# Reading the interface of a minibinder against a Sphingobium MarR regulator

A tyrosine on a β-strand, flanked by valines and prolines, was the landmark of this site on a MarR family winged helix-turn-helix transcriptional regulator from an unclassified Sphingobium. The neighbouring helices offered a more charged surface. The binder was a 65-residue miniprotein with two helices and a C-terminal tail.

Target sequence: MENAPHNGTGSEQSKIQDPPIYPDSREVERMMAILEEQWSTVGAWNIPYLVLLVAKLVDRITAHHVKQVANLSLAEWRAMAQIVELQPCNATQIAQRALVDPAEVSRALRSLEKRGFIQRYRNPKNLKSRVVVLTPEGERIRSAIRGERDEFYQQWMGNLSSADLGIMDAGLRSIAKKIVAIAPHVVEG

Starting binder sequence: METIFERRRRERRERLRRRSEELLAFLAEALAAEGNGGEEIEAMIREIRSFVEARLADPRYDFIP

The predicted pose of the binder on its target:
């Protein structure tokens, strides 16, 4: 079987002024031990902090994986995922759902268009917006890596039972609905 | 018995099927407006329809980023 492919993205990290935040496995173990202690001490009141931590971890591991398997940024990948769900759609709809900074989505859409993965068309029903659609090549790249993405997702989600996932889903949706109800202008802006 | 996730997967497939018909109709008009010939339009529509059908048939395509 073929050895793991070379990671061609290492040199690009050196161009960023922010310090690297990629701890080694021992640092990850220490961070998890600290979190385990916090969980035992504060119980359910630590859940919002855990949501933040998990979200950051999911972003980092997803960004790494999609770069490795498809040479896409996180913003590009998530924009394409939303286009699949929404097309025919406009850039505003994509940005609202991509869970990535809207400025990053805007840059990602320009990059995807330049790479030939999306195309924009006039919208006869709303002349102020353009309709975004995946091209056949954009569809091809998403299709080519779907199995690898599914297998990757299973690596860190697959040990959770259907019952556990259902409880998590219900709890997280309940929290989100309450936050939106309390502060709609803050969330929707 | 159908779980909540199985139900959502089925509902997503139904939604994607409907949206895909809207997409293909839109593309046919948009490509014609850009001056493409009928055979070129049909070839692109056929190719995109093929990806849509593969997506609808493969449960792993319910994977969300």

Every structure here was modelled, and every verdict on binding was a prediction drawn from those models, with nothing measured. Each mutant was built on the current lead and compared with it. Below, residues numbered up to 65 belong to the binder and higher numbers to the target.

## 1. Leu23 to Met and Pro65 to Gly

Leu23 to Met with Pro65 to Gly probably made a far worse binder. The mutant could not be placed reliably on the target. Leu23, in the first helix, had rested against the target's Gln87, Pro88 and Val133, while the terminal Pro65 only grazed the surface around Trp77 and Arg149. Both replacements were more flexible, which may have loosened the fit.

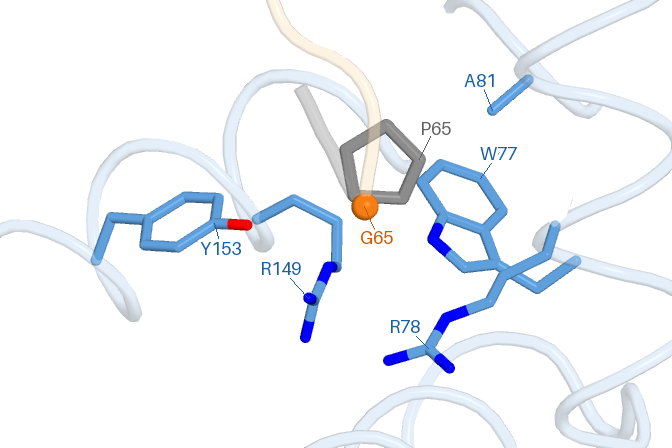
Pro65 to Gly, with the old side chain in gray, the new residue in orange and the target's Trp77, Arg78, Ala81, Arg149 and Tyr153 in blue. The close-ups each come from a single predicted structure, whose polar contacts are dashed; some don't hold up in repeat predictions, and the text doesn't count them.

## 2. Arg8 to Lys and Arg15 to Asn

Predicted binding for the Arg8 to Lys, Arg15 to Asn mutant was far weaker than for the current lead. No trustworthy pose emerged. These first-helix arginines had formed salt bridges, Arg8 with the target's Asp169 and Arg15 with Glu85, whose backbone it also hydrogen-bonded. Lysine kept its charge, so the short, neutral asparagine was perhaps the likelier problem.

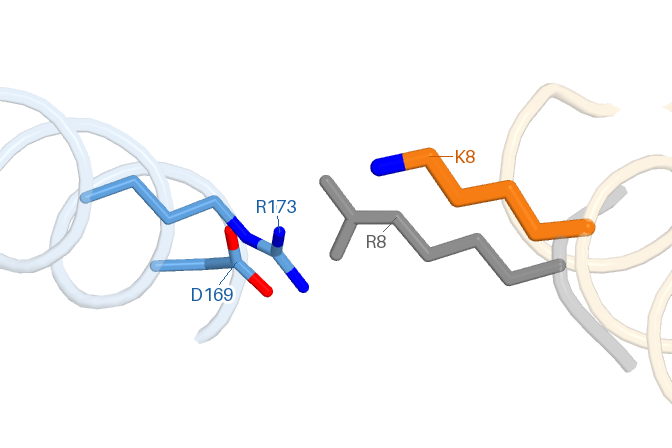
Arg8 to Lys, laid onto the earlier pose, beside the target's Asp169 and Arg173.

## 3. Glu34 to Ile and Phe51 to Gln

After Glu34 to Ile and Phe51 to Gln, computed affinity was sharply reduced. The model found no convincing complex. Glu34 had touched the target's Tyr121, and Phe51, in the second helix, had covered Glu139, Arg140 and Ser143. Even charged residues have greasy stems, and a polar glutamine may have covered those poorly.

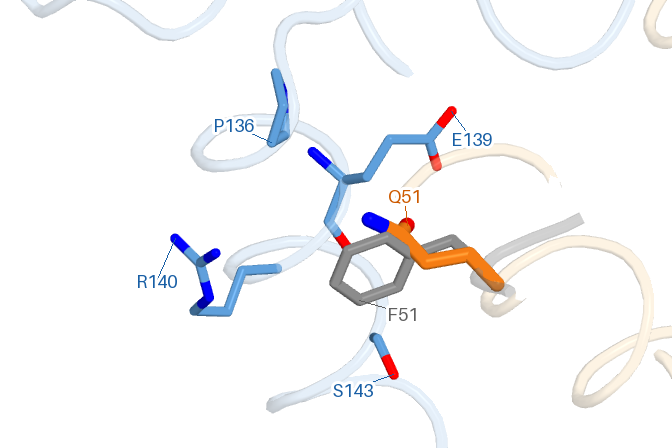
Phe51 to Gln, laid onto the earlier pose, with the target's Pro136, Glu139, Arg140 and Ser143.

## 4. Ile48 to Met and Arg60 to Asn

With Ile48 to Met and Arg60 to Asn, predicted affinity increased. In the second helix, Ile48 had touched only the target's Pro136, whereas methionine also reached Glu139. In the tail, Arg60 had leaned on Asp150 but sat close to the like-charged Arg146, which asparagine merely brushed. Extra packing, less repulsion or both could explain the gain, which came despite Arg15 losing its salt bridge to Glu85. This mutant became the current lead.

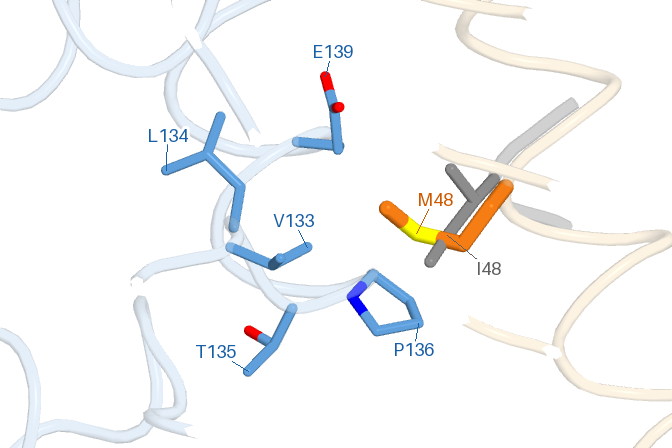
Ile48 to Met beside the target's Val133, Leu134, Thr135, Pro136 and Glu139.

## 5. Arg19 to Met and Arg55 to Tyr

Modelled binding by the Arg19 to Met, Arg55 to Tyr mutant trailed far behind the current lead. Its placement was uncertain. Arg19, in the first helix, had hydrogen-bonded to the target backbone at Leu86 and Pro88, something methionine's side chain could not copy. Arg55, in the second helix, had lain against Val84 and paired with Glu139, a salt bridge unavailable to tyrosine. Either loss might have been responsible.

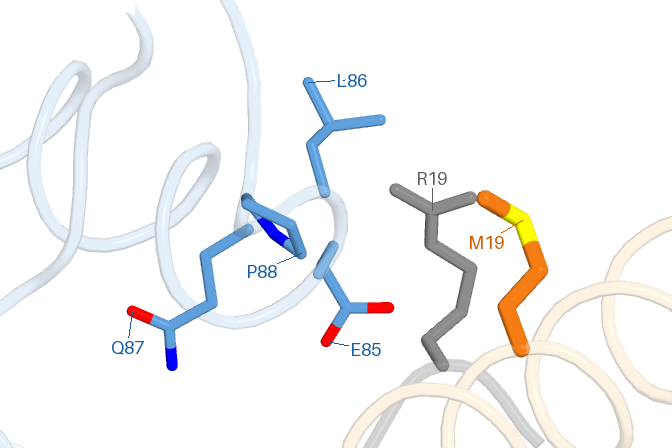
Arg19 to Met, laid onto the earlier pose, near the target's Glu85, Leu86, Gln87 and Pro88.

## 6. Phe26 to Tyr and Met48 to Leu

For Phe26 to Tyr with Met48 to Leu, predicted binding deteriorated greatly. Phe26, in the first helix, had nestled among the target's Pro88, Tyr121, Pro124, Val131 and Val133. Tyrosine gained a hydrogen bond to the Arg122 backbone but left Pro88 and Val133. Leu48 kept Pro136 and lost Glu139, while Ala30 and Glu34 came off Tyr121. The new polar bond apparently did not repay the lost packing.

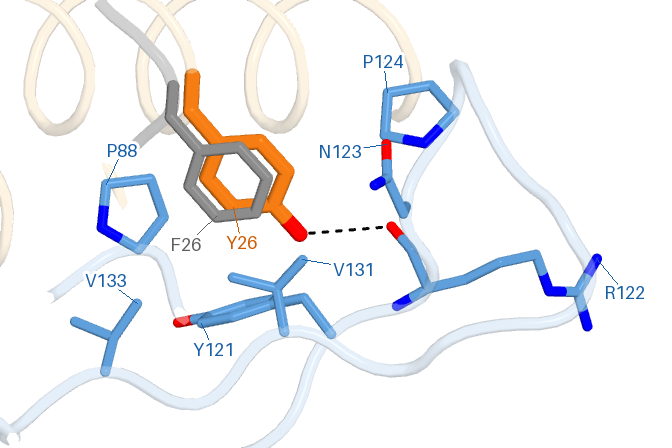
Phe26 to Tyr among the target's Pro88, Tyr121, Arg122, Pro124, Val131 and Val133.

## 7. Arg8 to Glu and Phe26 to Leu

Arg8 to Glu with Phe26 to Leu likely gave a much poorer binder. Glu8 traded the salt bridge with the target's Asp169 for one with Arg173, previously an uncomfortable like-charged neighbour. Leu26 retained only Tyr121 from the phenylalanine's patch, and nearby Leu23 and Leu27 lost contacts too. Since position 8 still had a charge partner, the underfilled patch seemed the stronger explanation.

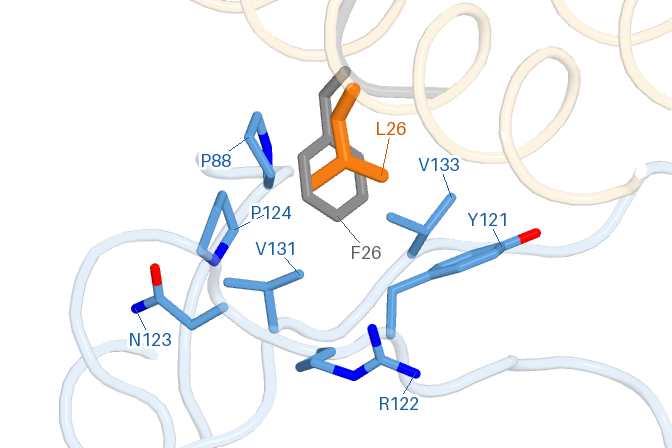
Phe26 to Leu with the target's Pro88, Tyr121, Pro124, Val131 and Val133.

## 8. Arg19 to Asn and Tyr61 to Glu

The Arg19 to Asn, Tyr61 to Glu mutant was expected to bind far more weakly than the current lead. It had no dependable pose. Asparagine could donate hydrogen bonds but was probably too short to reach the target's Leu86 and Pro88 backbone as Arg19 had. Tyr61, in the tail, had rested on Arg146, where an acid would seem reasonable, so suspicion fell more on position 19.

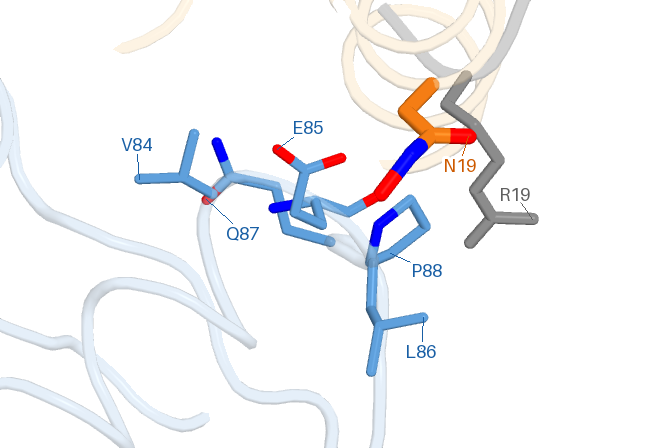
Arg19 to Asn near the target's Val84, Glu85, Leu86, Gln87 and Pro88.

## 9. Arg19 to Lys and Leu23 to Phe

Following Arg19 to Lys and Leu23 to Phe, predicted affinity was essentially unchanged. Lysine kept the hydrogen bond to the target's Leu86 backbone and packed against that residue, but lost the bond to Pro88. Phe23 held Gln87 and Val133 while also giving up Pro88. A long, positive donor and a hydrophobic neighbour apparently preserved enough of the original chemistry. The current lead stayed.

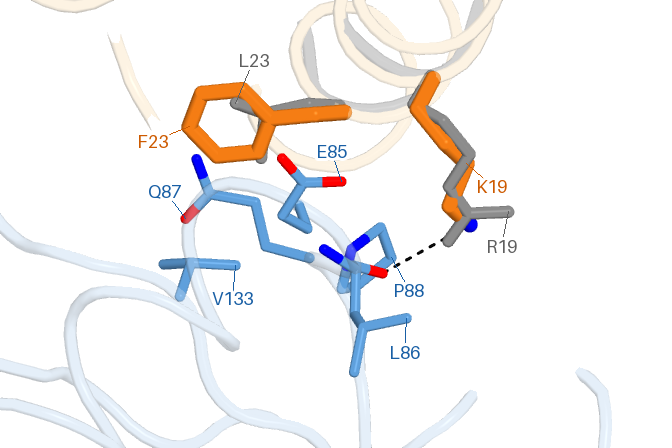
Arg19 to Lys and Leu23 to Phe against the target's Glu85, Leu86, Gln87, Pro88 and Val133.

## 10. Tyr61 to Asp and Asp62 to Pro

With Tyr61 to Asp and Asp62 to Pro, computed affinity decreased steeply. The complex could not be modelled with confidence. Both tail residues had engaged the target's Arg146, Tyr61 by packing and Asp62 through a backbone hydrogen bond. Proline restricts the backbone and lacks an amide hydrogen, so it may have disturbed the tail's shape, though the changes were not tested apart.

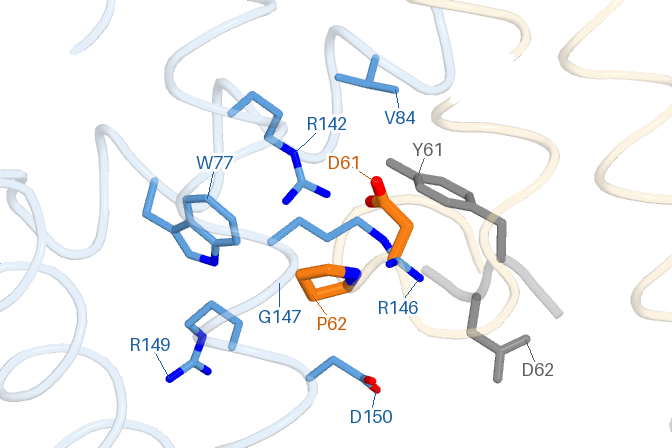
Tyr61 to Asp and Asp62 to Pro, laid onto the earlier pose, near the target's Arg142, Arg146, Arg149 and Asp150.

## 11. Arg19 to Glu and Arg55 to Met

Predicted binding by the Arg19 to Glu, Arg55 to Met mutant fell far short of the current lead. No reliable arrangement was found. Glutamate put a negative charge where Arg19 had donated hydrogen bonds to the target's Leu86 and Pro88, a poor match for backbone carbonyls. Methionine might still have covered Val84 but could not replace the salt bridge to Glu139.

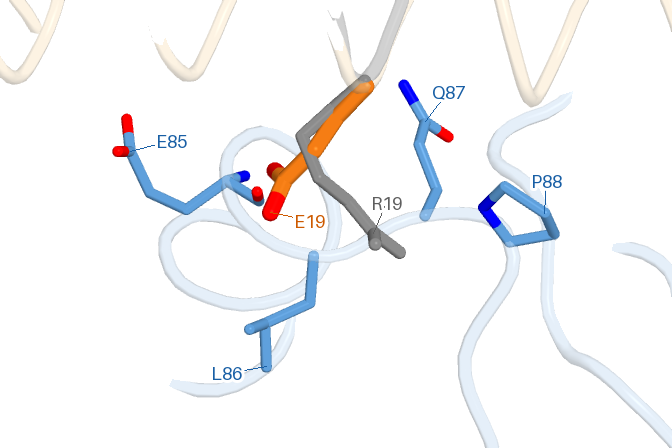
Arg19 to Glu, laid onto the earlier pose, by the target's Glu85, Leu86, Gln87 and Pro88.

## 12. Arg19 to Phe and Ile64 to Asn

For Arg19 to Phe with Ile64 to Asn, modelled binding worsened drastically. The pose was again uncertain. Phenylalanine offered no side-chain donor to the target backbone that Arg19 had held. Ile64, in the tail, had lain across Arg146, Arg149, Asp150 and Tyr153, and asparagine presumably supplied too little nonpolar surface there. Either change could have done the damage.

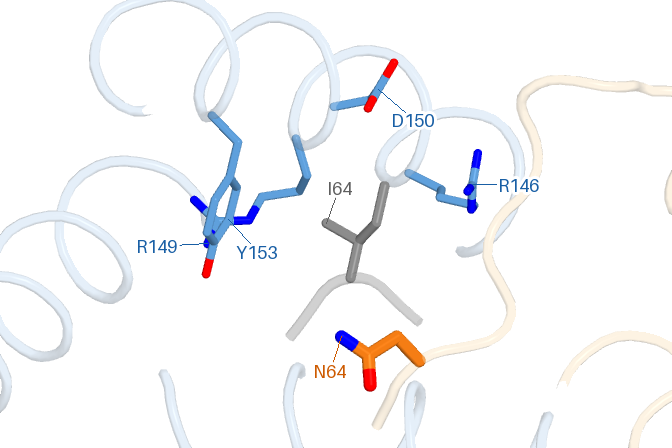
Ile64 to Asn, laid onto the earlier pose, with the target's Arg146, Arg149, Asp150 and Tyr153.

## 13. Phe51 to Leu and Tyr61 to Asp

Phe51 to Leu with Tyr61 to Asp probably made a better binder. Leucine kept the ring's contacts with the target's Pro136, Glu139 and Arg140. Asp61 still lay against Arg146, as tyrosine had, and added salt bridges to it and Arg142. Elsewhere, Arg15 regained its salt bridge to Glu85.

Charge pairing was the most visible explanation, although leucine may have contributed. Asp61's presence here also pointed to proline as the likelier trouble in mutant 10. This became the current lead.

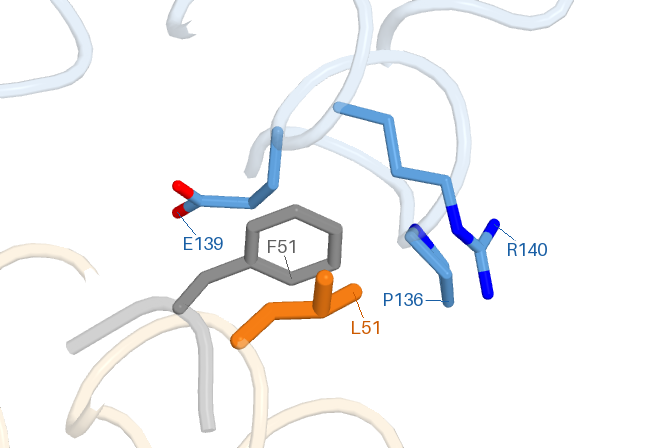
Phe51 to Leu against the target's Pro136, Glu139 and Arg140.

## 14. Phe5 to Ile and Met48 to Gln

Predicted binding strength for the Phe5 to Ile, Met48 to Gln mutant was lower than for the current lead. Near the binder's N-terminus, Phe5 had covered the target's Leu165, Gly166 and Asp169, while isoleucine reached only Leu165. Gln48 exchanged packing on Pro136 and Glu139 for a hydrogen bond to the Leu134 backbone. Phe26 and Leu27 also left Val133. As in mutant 6, a new hydrogen bond seemed insufficient to offset lost packing.

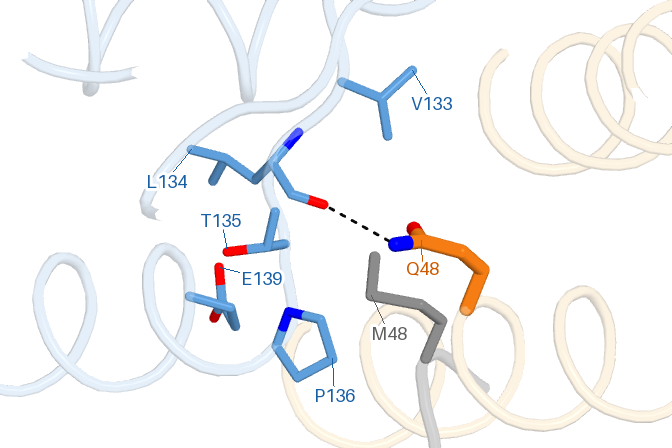
Met48 to Gln beside the target's Val133, Leu134, Thr135, Pro136 and Glu139.

## 15. Phe26 to Ile and Ile64 to Gln

After Phe26 to Ile and Ile64 to Gln, expected affinity was greatly reduced. The model did not settle on a credible pose. Isoleucine probably could not span the target's Tyr121 patch as the flat ring had. Ile64 had made a backbone hydrogen bond to Trp77 and packed against Arg149, Asp150 and Tyr153, a job that polar glutamine may have done less well.

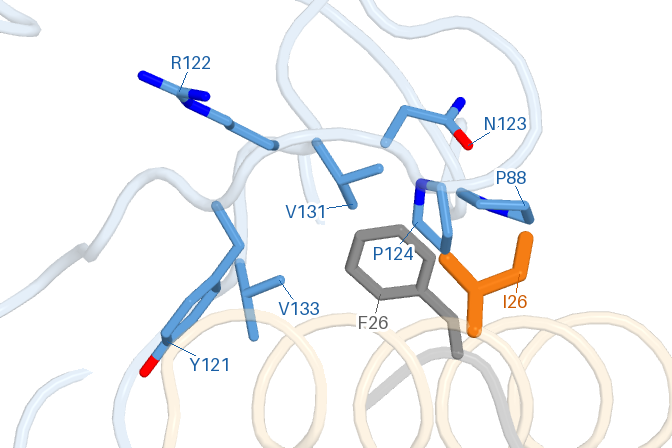
Phe26 to Ile among the target's Pro88, Tyr121, Pro124, Val131 and Val133.

## 16. Glu29 to Ala and Arg55 to Met

With Glu29 to Ala and Arg55 to Met, predicted affinity dropped a long way. No secure placement emerged. Glu29, in the first helix, had touched the target's Pro124. Replacing Arg55 removed a positive charge near Arg142, but also the means to pair with Glu139. That salt bridge plausibly mattered more than the repulsion, although shortening Glu29 may also have hurt.

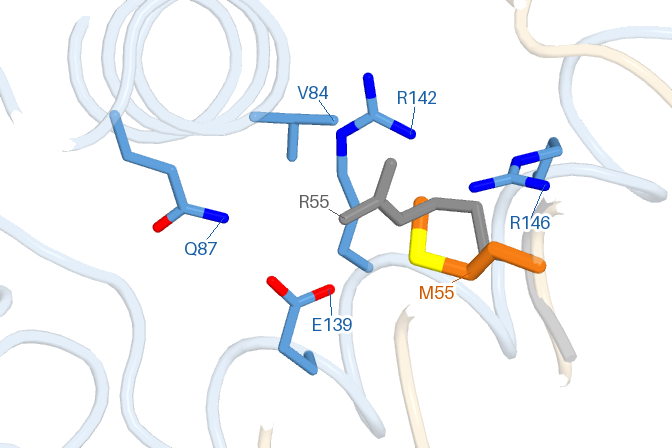
Arg55 to Met with the target's Val84, Gln87, Glu139, Arg142 and Arg146.

## 17. Leu31 to Met and Phe63 to Lys

Modelled binding by the Leu31 to Met, Phe63 to Lys mutant resembled that of the current lead. In the first helix, methionine kept leucine's contact with the target's Tyr121. In the tail, Phe63 had covered Ala81, Gln82 and Glu85, while lysine touched only Glu85, without a salt bridge. New contacts elsewhere, including a hydrogen bond from Glu34 to the Arg122 backbone, may have compensated. Neither change was kept.

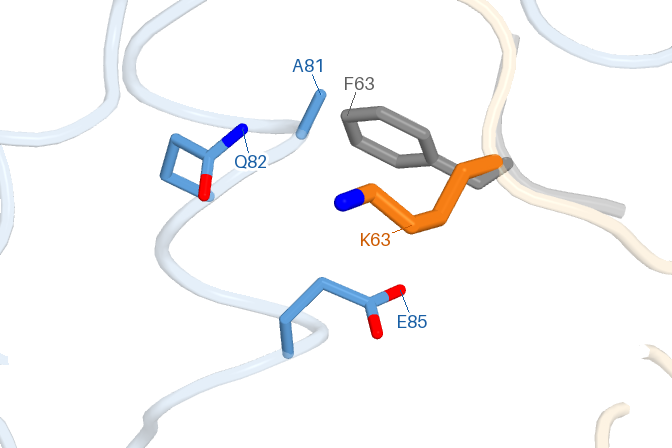
Phe63 to Lys beside the target's Ala81, Gln82 and Glu85.

## What this target wanted from a binder

Mutant 13 was the overall best, predicted to bind far better than the start and with a confidently modelled interface. It carried Ile48 to Met, Phe51 to Leu, Arg60 to Asn and Tyr61 to Asp.

Final binder sequence: METIFERRRRERRERLRRRSEELLAFLAEALAAEGNGGEEIEAMIREMRSLVEARLADPNDDFIP

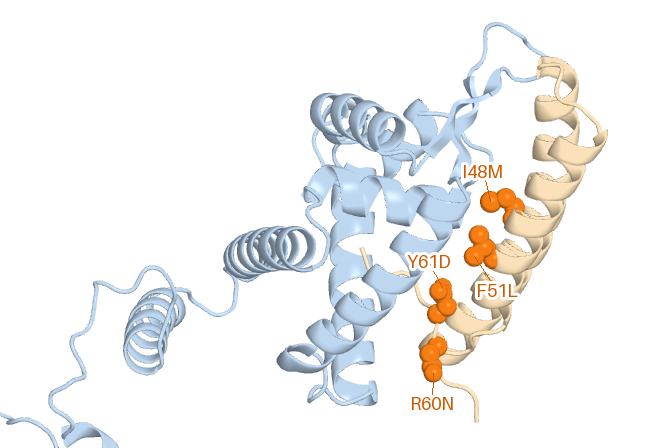
The whole final complex, with the target in pale blue, the binder in pale orange and the side chains that differ from the start as orange spheres.

Because changes always came in pairs, preferences at single positions remained inferences. The predictions favored phenylalanine at binder position 26 against the target's Tyr121 patch, supported by hydrophobic residues at 23, 27 and 31. They also favored methionine at 48 and leucine at 51 over Pro136 and Glu139, isoleucine at 64 against Tyr153, and the original phenylalanine at 5.

Among charged positions, the models favored arginine or lysine at 19 for the target backbone around Leu86, arginine at 55 for Glu139, and keeping the arginines at 8 and 15 for Asp169 and Glu85. Facing the target's Arg142 and Arg146, they preferred a neutral residue at 60 and aspartate at 61. Positions 23, 31 and 63 allowed some variation. The predictions argued against replacing Phe26, removing the positive charge at 19 or 55, putting proline at 62, and trading nonpolar packing at 48, 51 or 64 for a polar amide.